# Editing a minibinder against 3-dehydroquinate dehydratase

The target was 3-dehydroquinate dehydratase from *Corynebacterium glutamicum*.

Target sequence: MPGKILLLNGPNLNMLGKREPDIYGHDTLEDVVALATAEAAKHGLEVEALQSNHEGELIDALHNARGTHIGCVINPGGLTHTSVALLDAVKASELPTVEVHISNPHAREEFRHHSYISLAAVSVIAGAGIQGYRFAVDILANLKK

Starting binder sequence: DEYLKMIKFILSILKSAVELLLEEKGQSIDDIDVKIRIDEDDDYVTFTAEFYDGDGDYHRIVIIVRKDKFPFKNQ

Computed backbone of the complex, before any changes:
């Protein structure tokens, strides 16, 4: 059975490519999932994807992936700086987790803050656009078992 | 040695990220002055790539690795 990566996108990421395309580009959530899936396939891995505007659905997905998935790629959206509950869910999942941010909204400023999720994540990738998701998959695929 | 393997791996990812971002604009990394920083404290290694692309737009790509959470393929 091929290993499986849980791919989570938090609030408002369903609007990627539809909202402010001059800022975020025209890539959609479907493009993100396709990109991650293609990269995972190079490593013999599958992707199970969920986007939710609801914190509890993301938490439940992490709980349900415990013991069945090999890792998690998460873009927490607006929950990045606010959700200790999501942090706790990442810890409880016991999944090695890579956190992704499509943009760096303070591109000229020092990266000042780790997200709550970054306290549990093995790695954070910010500012690489949607390609950050494929690099997150590559990181997970190269972790020691 | 495991530290060096991690550094090389993340730098290769960072270089690829810069190349792909520039390629989306039809630009080559060979024409861009990319500044790379590696900062380390007790718990983290932070890799930063900063540059102005060929259109003059500023970019900052950051990869952070938790030293105690990033196991390598050996040891």
């Amino acid at each position: 059975m091929p290993g499986k990566i849980l791919l989570l996108n938090g609030p408002n990421l369903n609007m990627l490519g539809k909202r402010e395309p001059d800022i975020y580009g025209h890539d959609t959530l479907e493009d993100v999932v396709a990109l991650a899936t293609a990269e995972a396939a190079k490593h013999g891995l599958e992707v199970e994807a969920l986007q939710s505007n609801h914190e509890g659905e993301l938490i439940d997905a992490l709980h349900n992936a415990r013991g069945t998935h090999i890792g998690c790629v998460i873009n927490p959206g607006g929950l990045t700086h606010t959700s200790v509950a999501l942090l706790d869910a990442v810890k409880a999942s016991e999944l090695p987790t890579v956190e992704v941010h499509i943009s760096n909204p303070h591109a000229r400023e020092e990266f000042r803050h780790h997200s709550y999720i970054s306290l549990a994540a093995v790695s954070v990738i910010a500012g690489a656009g949607i390609q950050g998701y494929r690099f997150a998959v590559d990181i997970l695929a190269n972790l020691k078992k | 040695d495991e530290y060096l393997k991690m550094i090389k791996f993340i730098l290769s990812i960072l270089k690829s990220a810069v190349e792909l971002l520039l390629e989306e604009k039809g630009q080559s990394i060979d024409d861009i002055d990319v500044k790379i920083r590696i900062d380390e404290d007790d718990d983290y290694v932070t890799f930063t790539a900063e540059f102005y692309d060929g259109d003059g737009d500023y970019h900052r790509i950051v990869i952070i690795v938790r030293k105690d959470k990033f196991p390598f393929k050996n040891q």

All structures and binding outcomes here were computed, and none was measured.

## Design 1: I63->L/I64->H

Between I63->L/I64->H and the starting binder, which served as the template, the predicted binding advantage went to the template. On the binder's third strand, L63 still lay against target I125. H64 kept isoleucine's backbone hydrogen bonds to target S123 and V124, adding contact with target E110 and a bond to the backbone of target F111. Nearby, binder D41 approached the like-charged target E110. That repulsion may have hurt, but neither edit was tested alone, and both were dropped.

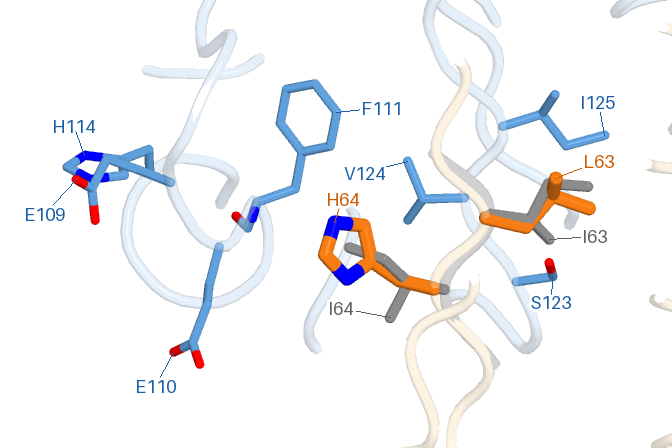
I63->L/I64->H near target F111, V124 and I125, with old side chains gray, new ones orange and target residues blue. Only one of the repeated predictions is pictured each time, with dashes for its possible hydrogen bonds; some don't hold up in repeat predictions, and the text doesn't count them.

## Design 2: R66->N/F72->Y

In the R66->N/F72->Y variant, the binder's modelled hold on the target was stronger. On the third strand, N66 gave up arginine's hydrogen bond to target L119 but settled against target V122, keeping their backbone pairing. Binder K69 also gained target A120 and A121. Loop position 72 went from grazing target K144 to having no lasting partner. The shorter asparagine may have allowed a closer fit, though it was not isolated. This became the template.

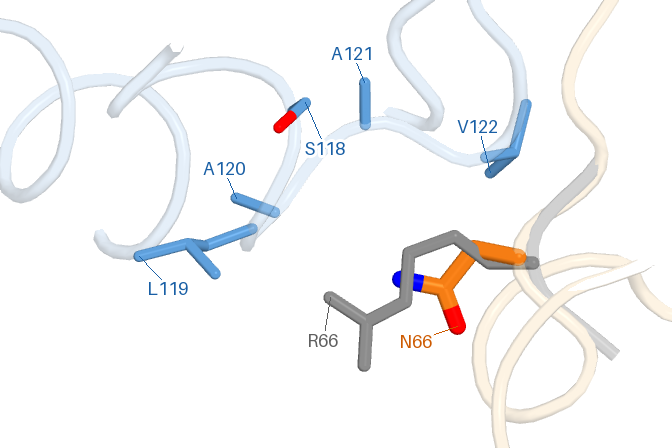
R66->N beside target L119 and V122.

## Design 3: S16->I/R37->K/I61->A

S16->I/R37->K/I61->A made no clear difference to predicted complex formation. Helix position 16 met target F135 as either residue, and position 37 stayed off the interface. On the third strand, alanine lost isoleucine's packing with target A128 and only brushed target A126 and G127. Either that bulk was dispensable or the edits offset one another. None was kept.

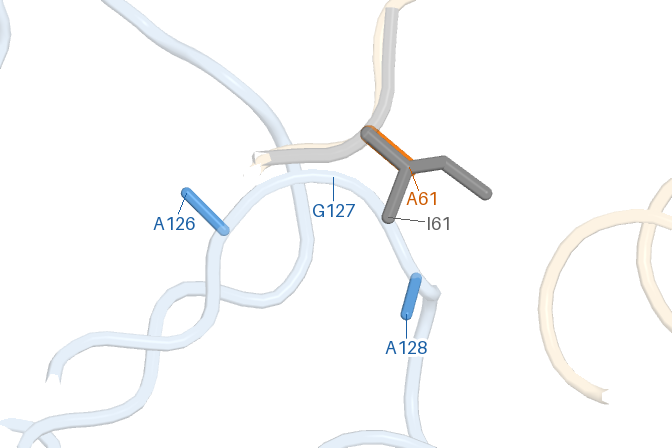
I61->A near target A126, G127 and A128.

## Design 4: R60->K

Given R60->K, the variant was expected to roughly equal the template in binding. This third-strand edit preserved the positive charge while trading a hydrogen bond to the backbone of target A107 for packing against target P105 and H106. The exchange seemed even, and the template stood.

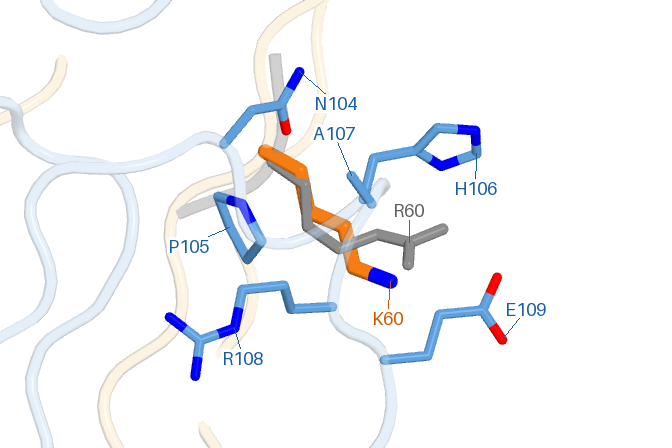
R60->K beside target P105, H106 and A107.

## Design 5: T46->Y/Y58->W

With T46->Y/Y58->W, predicted binding stayed about level. On the second strand, threonine had only skimmed target R112, whereas the longer tyrosine hydrogen-bonded to it and leaned on target R108. Position 58 had no stable partner either way. Binder R37 now sat near the similarly positive target R108, perhaps cancelling any benefit. Neither edit was adopted.

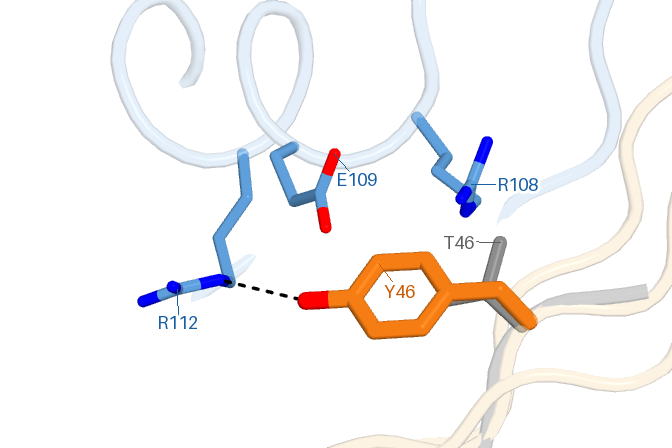
T46->Y with target R108 and R112.

## Design 6: F9->M/A17->E/N66->I

Against F9->M/A17->E/N66->I, the template held a large advantage in predicted binding. In the helix, M9 lost phenylalanine's contact with target I139. E17 formed a salt bridge with target R134, but placed an acid near target E39 and D138, where alanine had simply rested on target F135. I66 kept its backbone pairing and touched target R112 and S123. The binder shifted, and its I13 and S16 left target F135. Disrupted hydrophobic packing was a likely cause, and the set was discarded.

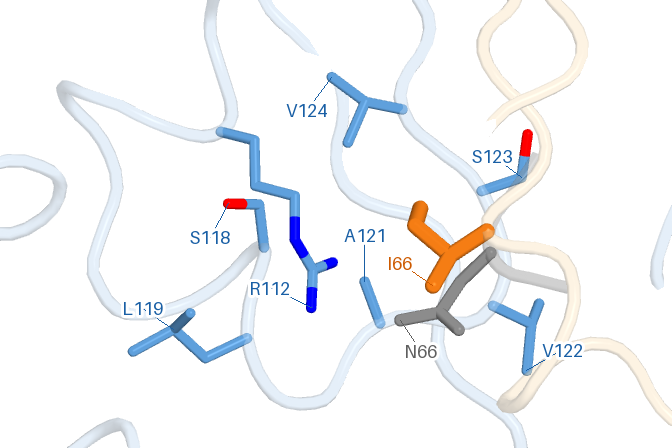
N66->I among target R112, V122 and S123.

## Design 7: A17->Y/R37->K/F70->M

The A17->Y/R37->K/F70->M variant had a far weaker computed hold on the target. The bulky Y17 reached target A128 and Q131 as well as F135, while binder S16 and L20 lost that ring. In the loop, F70 had nestled against target V122, I139 and L143, but methionine only grazed the last. K37 remained uninvolved. Crowding at the helix, loss of the loop's aromatic anchor, or both could explain the drop. The template was retained.

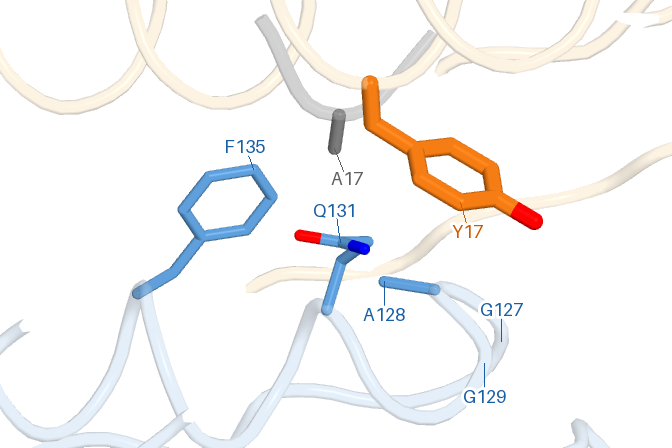
A17->Y near target A128, Q131 and F135.

## Design 8: A17->I/Y44->V/N66->W

With A17->I/Y44->V/N66->W, the variant was expected to bind about as well as the template. I17 kept target F135 and added target A128, while second-strand V44 still met target R112. W66 retained its backbone bond and spread over target S118, S123 and V124, as binder I64 lost its packing on the last. Position 17 apparently tolerated a moderately larger hydrophobic group, but nothing was carried forward.

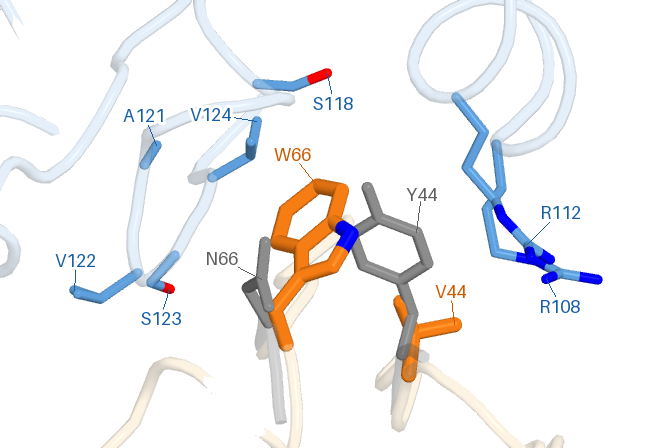
Y44->V/N66->W near target R112, S118 and V124.

## Design 9: S16->T/R60->K/P71->H

After S16->T/R60->K/P71->H, predicted binding went up. T16 stayed on target F135, and K60 kept the bond to target A107 while also packing there. In the loop, proline had touched target L143, whereas histidine lay against target K144 and paired with its backbone. Binder E2 gained a salt bridge to that lysine too. Since R60->K alone had been neutral, freeing the loop from proline's rigid ring or adding threonine's methyl group may have mattered more. All three edits entered the template.

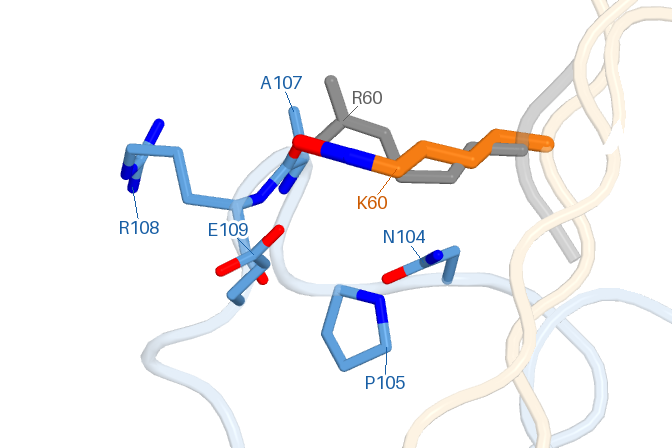
R60->K near target A107 and R108.

## Design 10: I64->E

I64->E and the template roughly tied in predicted binding. Glutamate lost isoleucine's packing against target R112 and V124, and binder D41 and Y44 also let go of that arginine. The backbone bonds to target S123 and V124 survived, suggesting that strand pairing mattered more here than side-chain packing. I64 was retained.

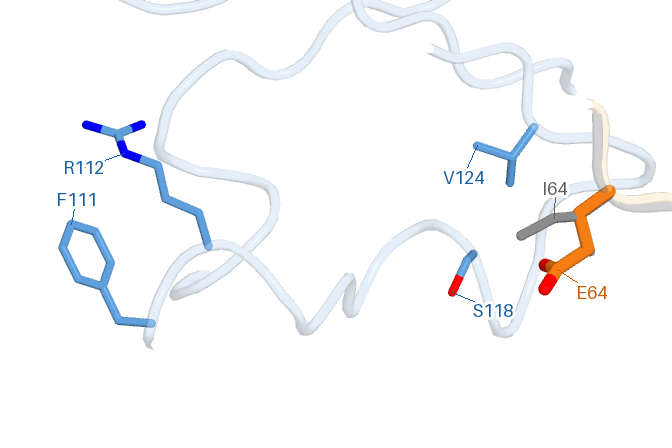
I64->E beside target R112 and V124.

## Design 11: V65->Y/F70->V/K73->Q

In the V65->Y/F70->V/K73->Q variant, the modelled grip on the target was weaker. Strand position 65 made only glancing contact before and after. The small V70 lost phenylalanine's seat on target V122, S123, I139 and L143, and Q73 lost lysine's contacts along target N142 to K144. Binder Y72 and N74 found new partners, which apparently did not compensate for the loop's losses. The edits were dropped.

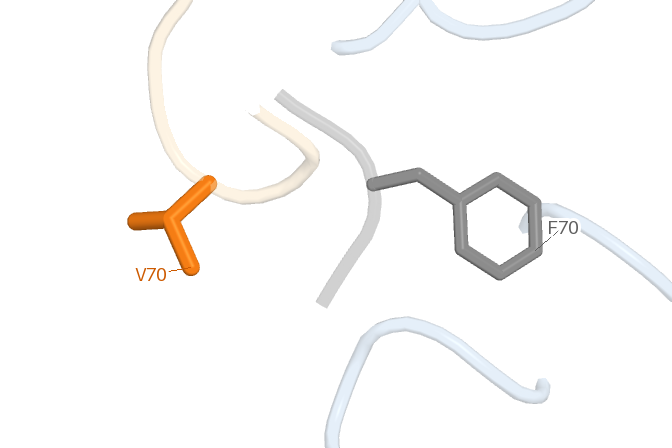
F70->V with the old binder laid onto the new pose and no target residue close enough to draw.

## Design 12: K69->I

The predicted consequence of K69->I for complex formation was a loss. This loop residue kept target V122 but exchanged target A120 for L143. Elsewhere, binder I13 left target I139, binder I61 left target A128, and binder E2 lost its salt bridge. A branched hydrophobic residue looked locally suitable, yet it may have unsettled packing farther away. K69 stayed.

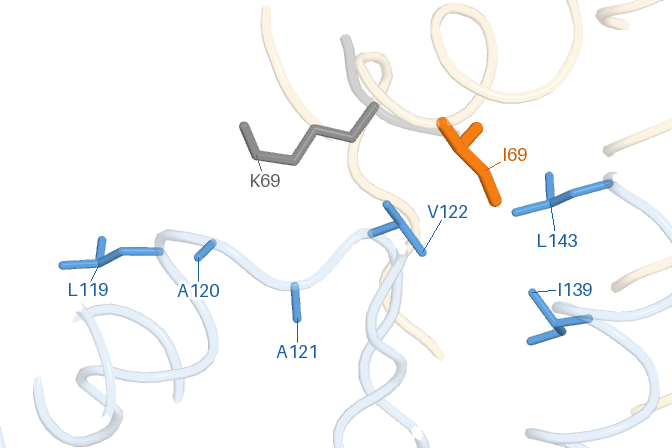
K69->I among target A120, V122 and L143.

## Design 13: F9->N/K73->D

Given F9->N/K73->D, the variant was expected to fall short of the template in binding. Small, polar N9 abandoned the ring's contacts with target D138, I139 and N142. D73 kept the backbone bond to target N142, but its packing narrowed to target K144, whose salt bridge with binder E2 disappeared. Losing the ring was a plausible cost, although the charge reversal could have contributed. Neither edit was kept.

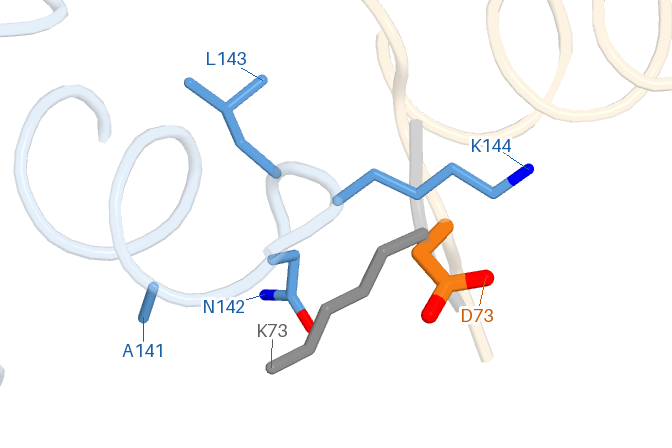
K73->D beside target N142, L143 and K144.

## Design 14: I61->V

With I61->V, predicted binding rose slightly. Valine, a carbon shorter but still branched and suited to a strand, stayed against target G127 and released target A128. The contacts did not explain this small gain. The variant became the template.

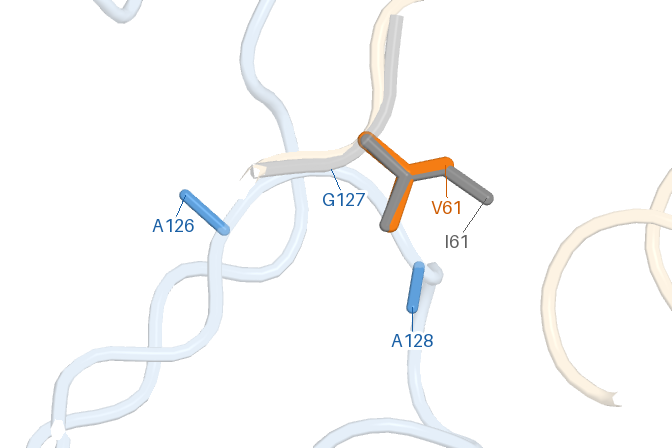
I61->V next to target G127 and A128.

## Design 15: L20->D/N74->G

L20->D/N74->G against the template was about a draw in computed binding. On the helix, D20 kept leucine's contact with target Q131 and added a salt bridge to target R134. Position 74 remained free of the target, and binder E2 lost its salt bridge. Exposed charge pairs compete with water, which may explain why the exchange brought little. The template stood.

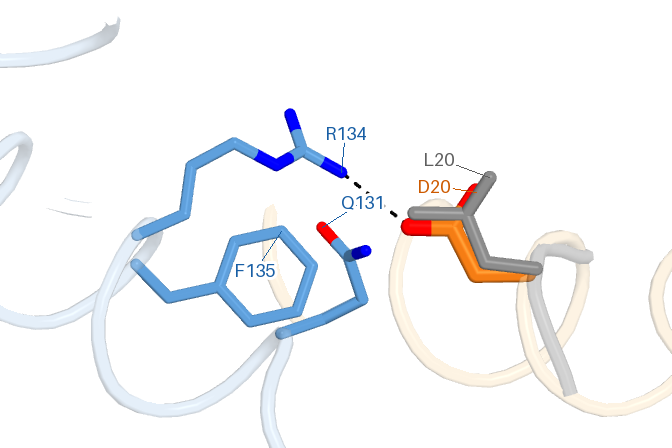
L20->D with target Q131 and R134.

## Design 16: F70->W/H71->Y

In the F70->W/H71->Y variant, the predicted hold was essentially unchanged. Tryptophan covered target V122, I139 and L143 as phenylalanine had, consistent with a preference for an aromatic ring. Y71 lost histidine's contacts with target K144, while binder K73 found target E94 and P96, so the loop seemed to have an alternative arrangement. The edits were not adopted.

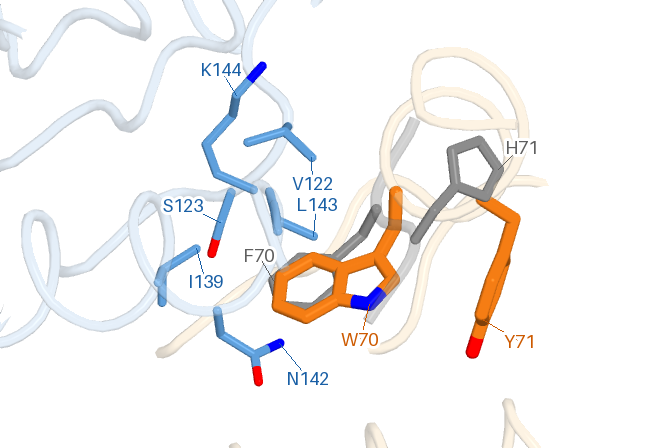
F70->W/H71->Y near target V122, I139, L143 and K144.

## Design 17: D1->S

D1->S had no appreciable effect on predicted complex formation. Neither residue engaged the target from the binder's N-terminus. Target E109 gained a salt bridge with binder R37 but also a like-charged neighbour in binder D39, with no evident link to the edit. D1 remained.

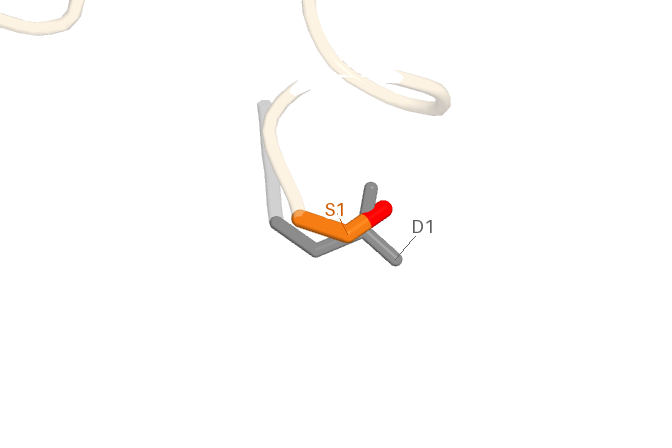
D1->S, with no target residue near enough to draw.

## The best design and what the predictions favored

Design 14 was the best overall, with far better predicted binding than the starting binder. It carried S16->T/R60->K/I61->V/N66 in place of R66, together with P71->H/F72->Y.

Final sequence: DEYLKMIKFILSILKTAVELLLEEKGQSIDDIDVKIRIDEDDDYVTFTAEFYDGDGDYHKVVIIVNKDKFHYKNQ

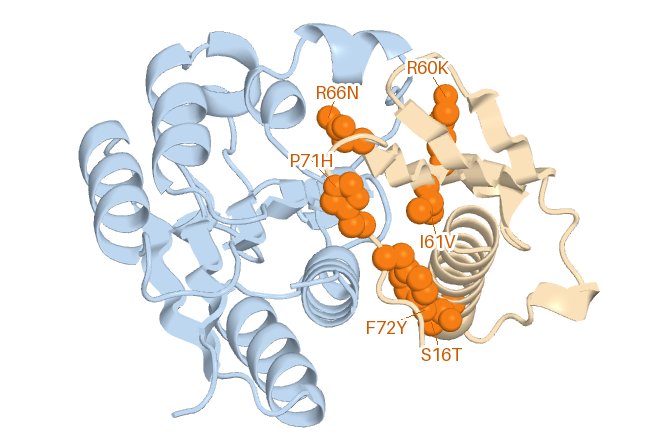
The final complex, with the target pale blue, the binder pale orange and side chains that differ from the start as orange spheres.

The predictions favored a binder strand whose positions 62, 64 and 66 paired with the backbone of target A126, V124 and V122. Valine at 61 and compact asparagine at 66 featured in the best version. Alongside it, the binder helix covered target F135 and I139 with aromatic F9, aliphatic I10 and I13, and modest, uncharged residues at 16 and 17. The loop fared best with an aromatic ring at 70 against target V122, I139 and L143, lysines at 69 and 73, and histidine or tyrosine at 71.

The models argued against isoleucine at 69. Removing the ring at 9 or 70, placing glutamate or tyrosine at 17, replacing K73 and making I63->L/I64->H also accompanied losses, though only tested in combinations. Extra polar contacts at the rim brought no clear predicted benefit, so preserving the strand pairing and hydrophobic packing appeared to matter more.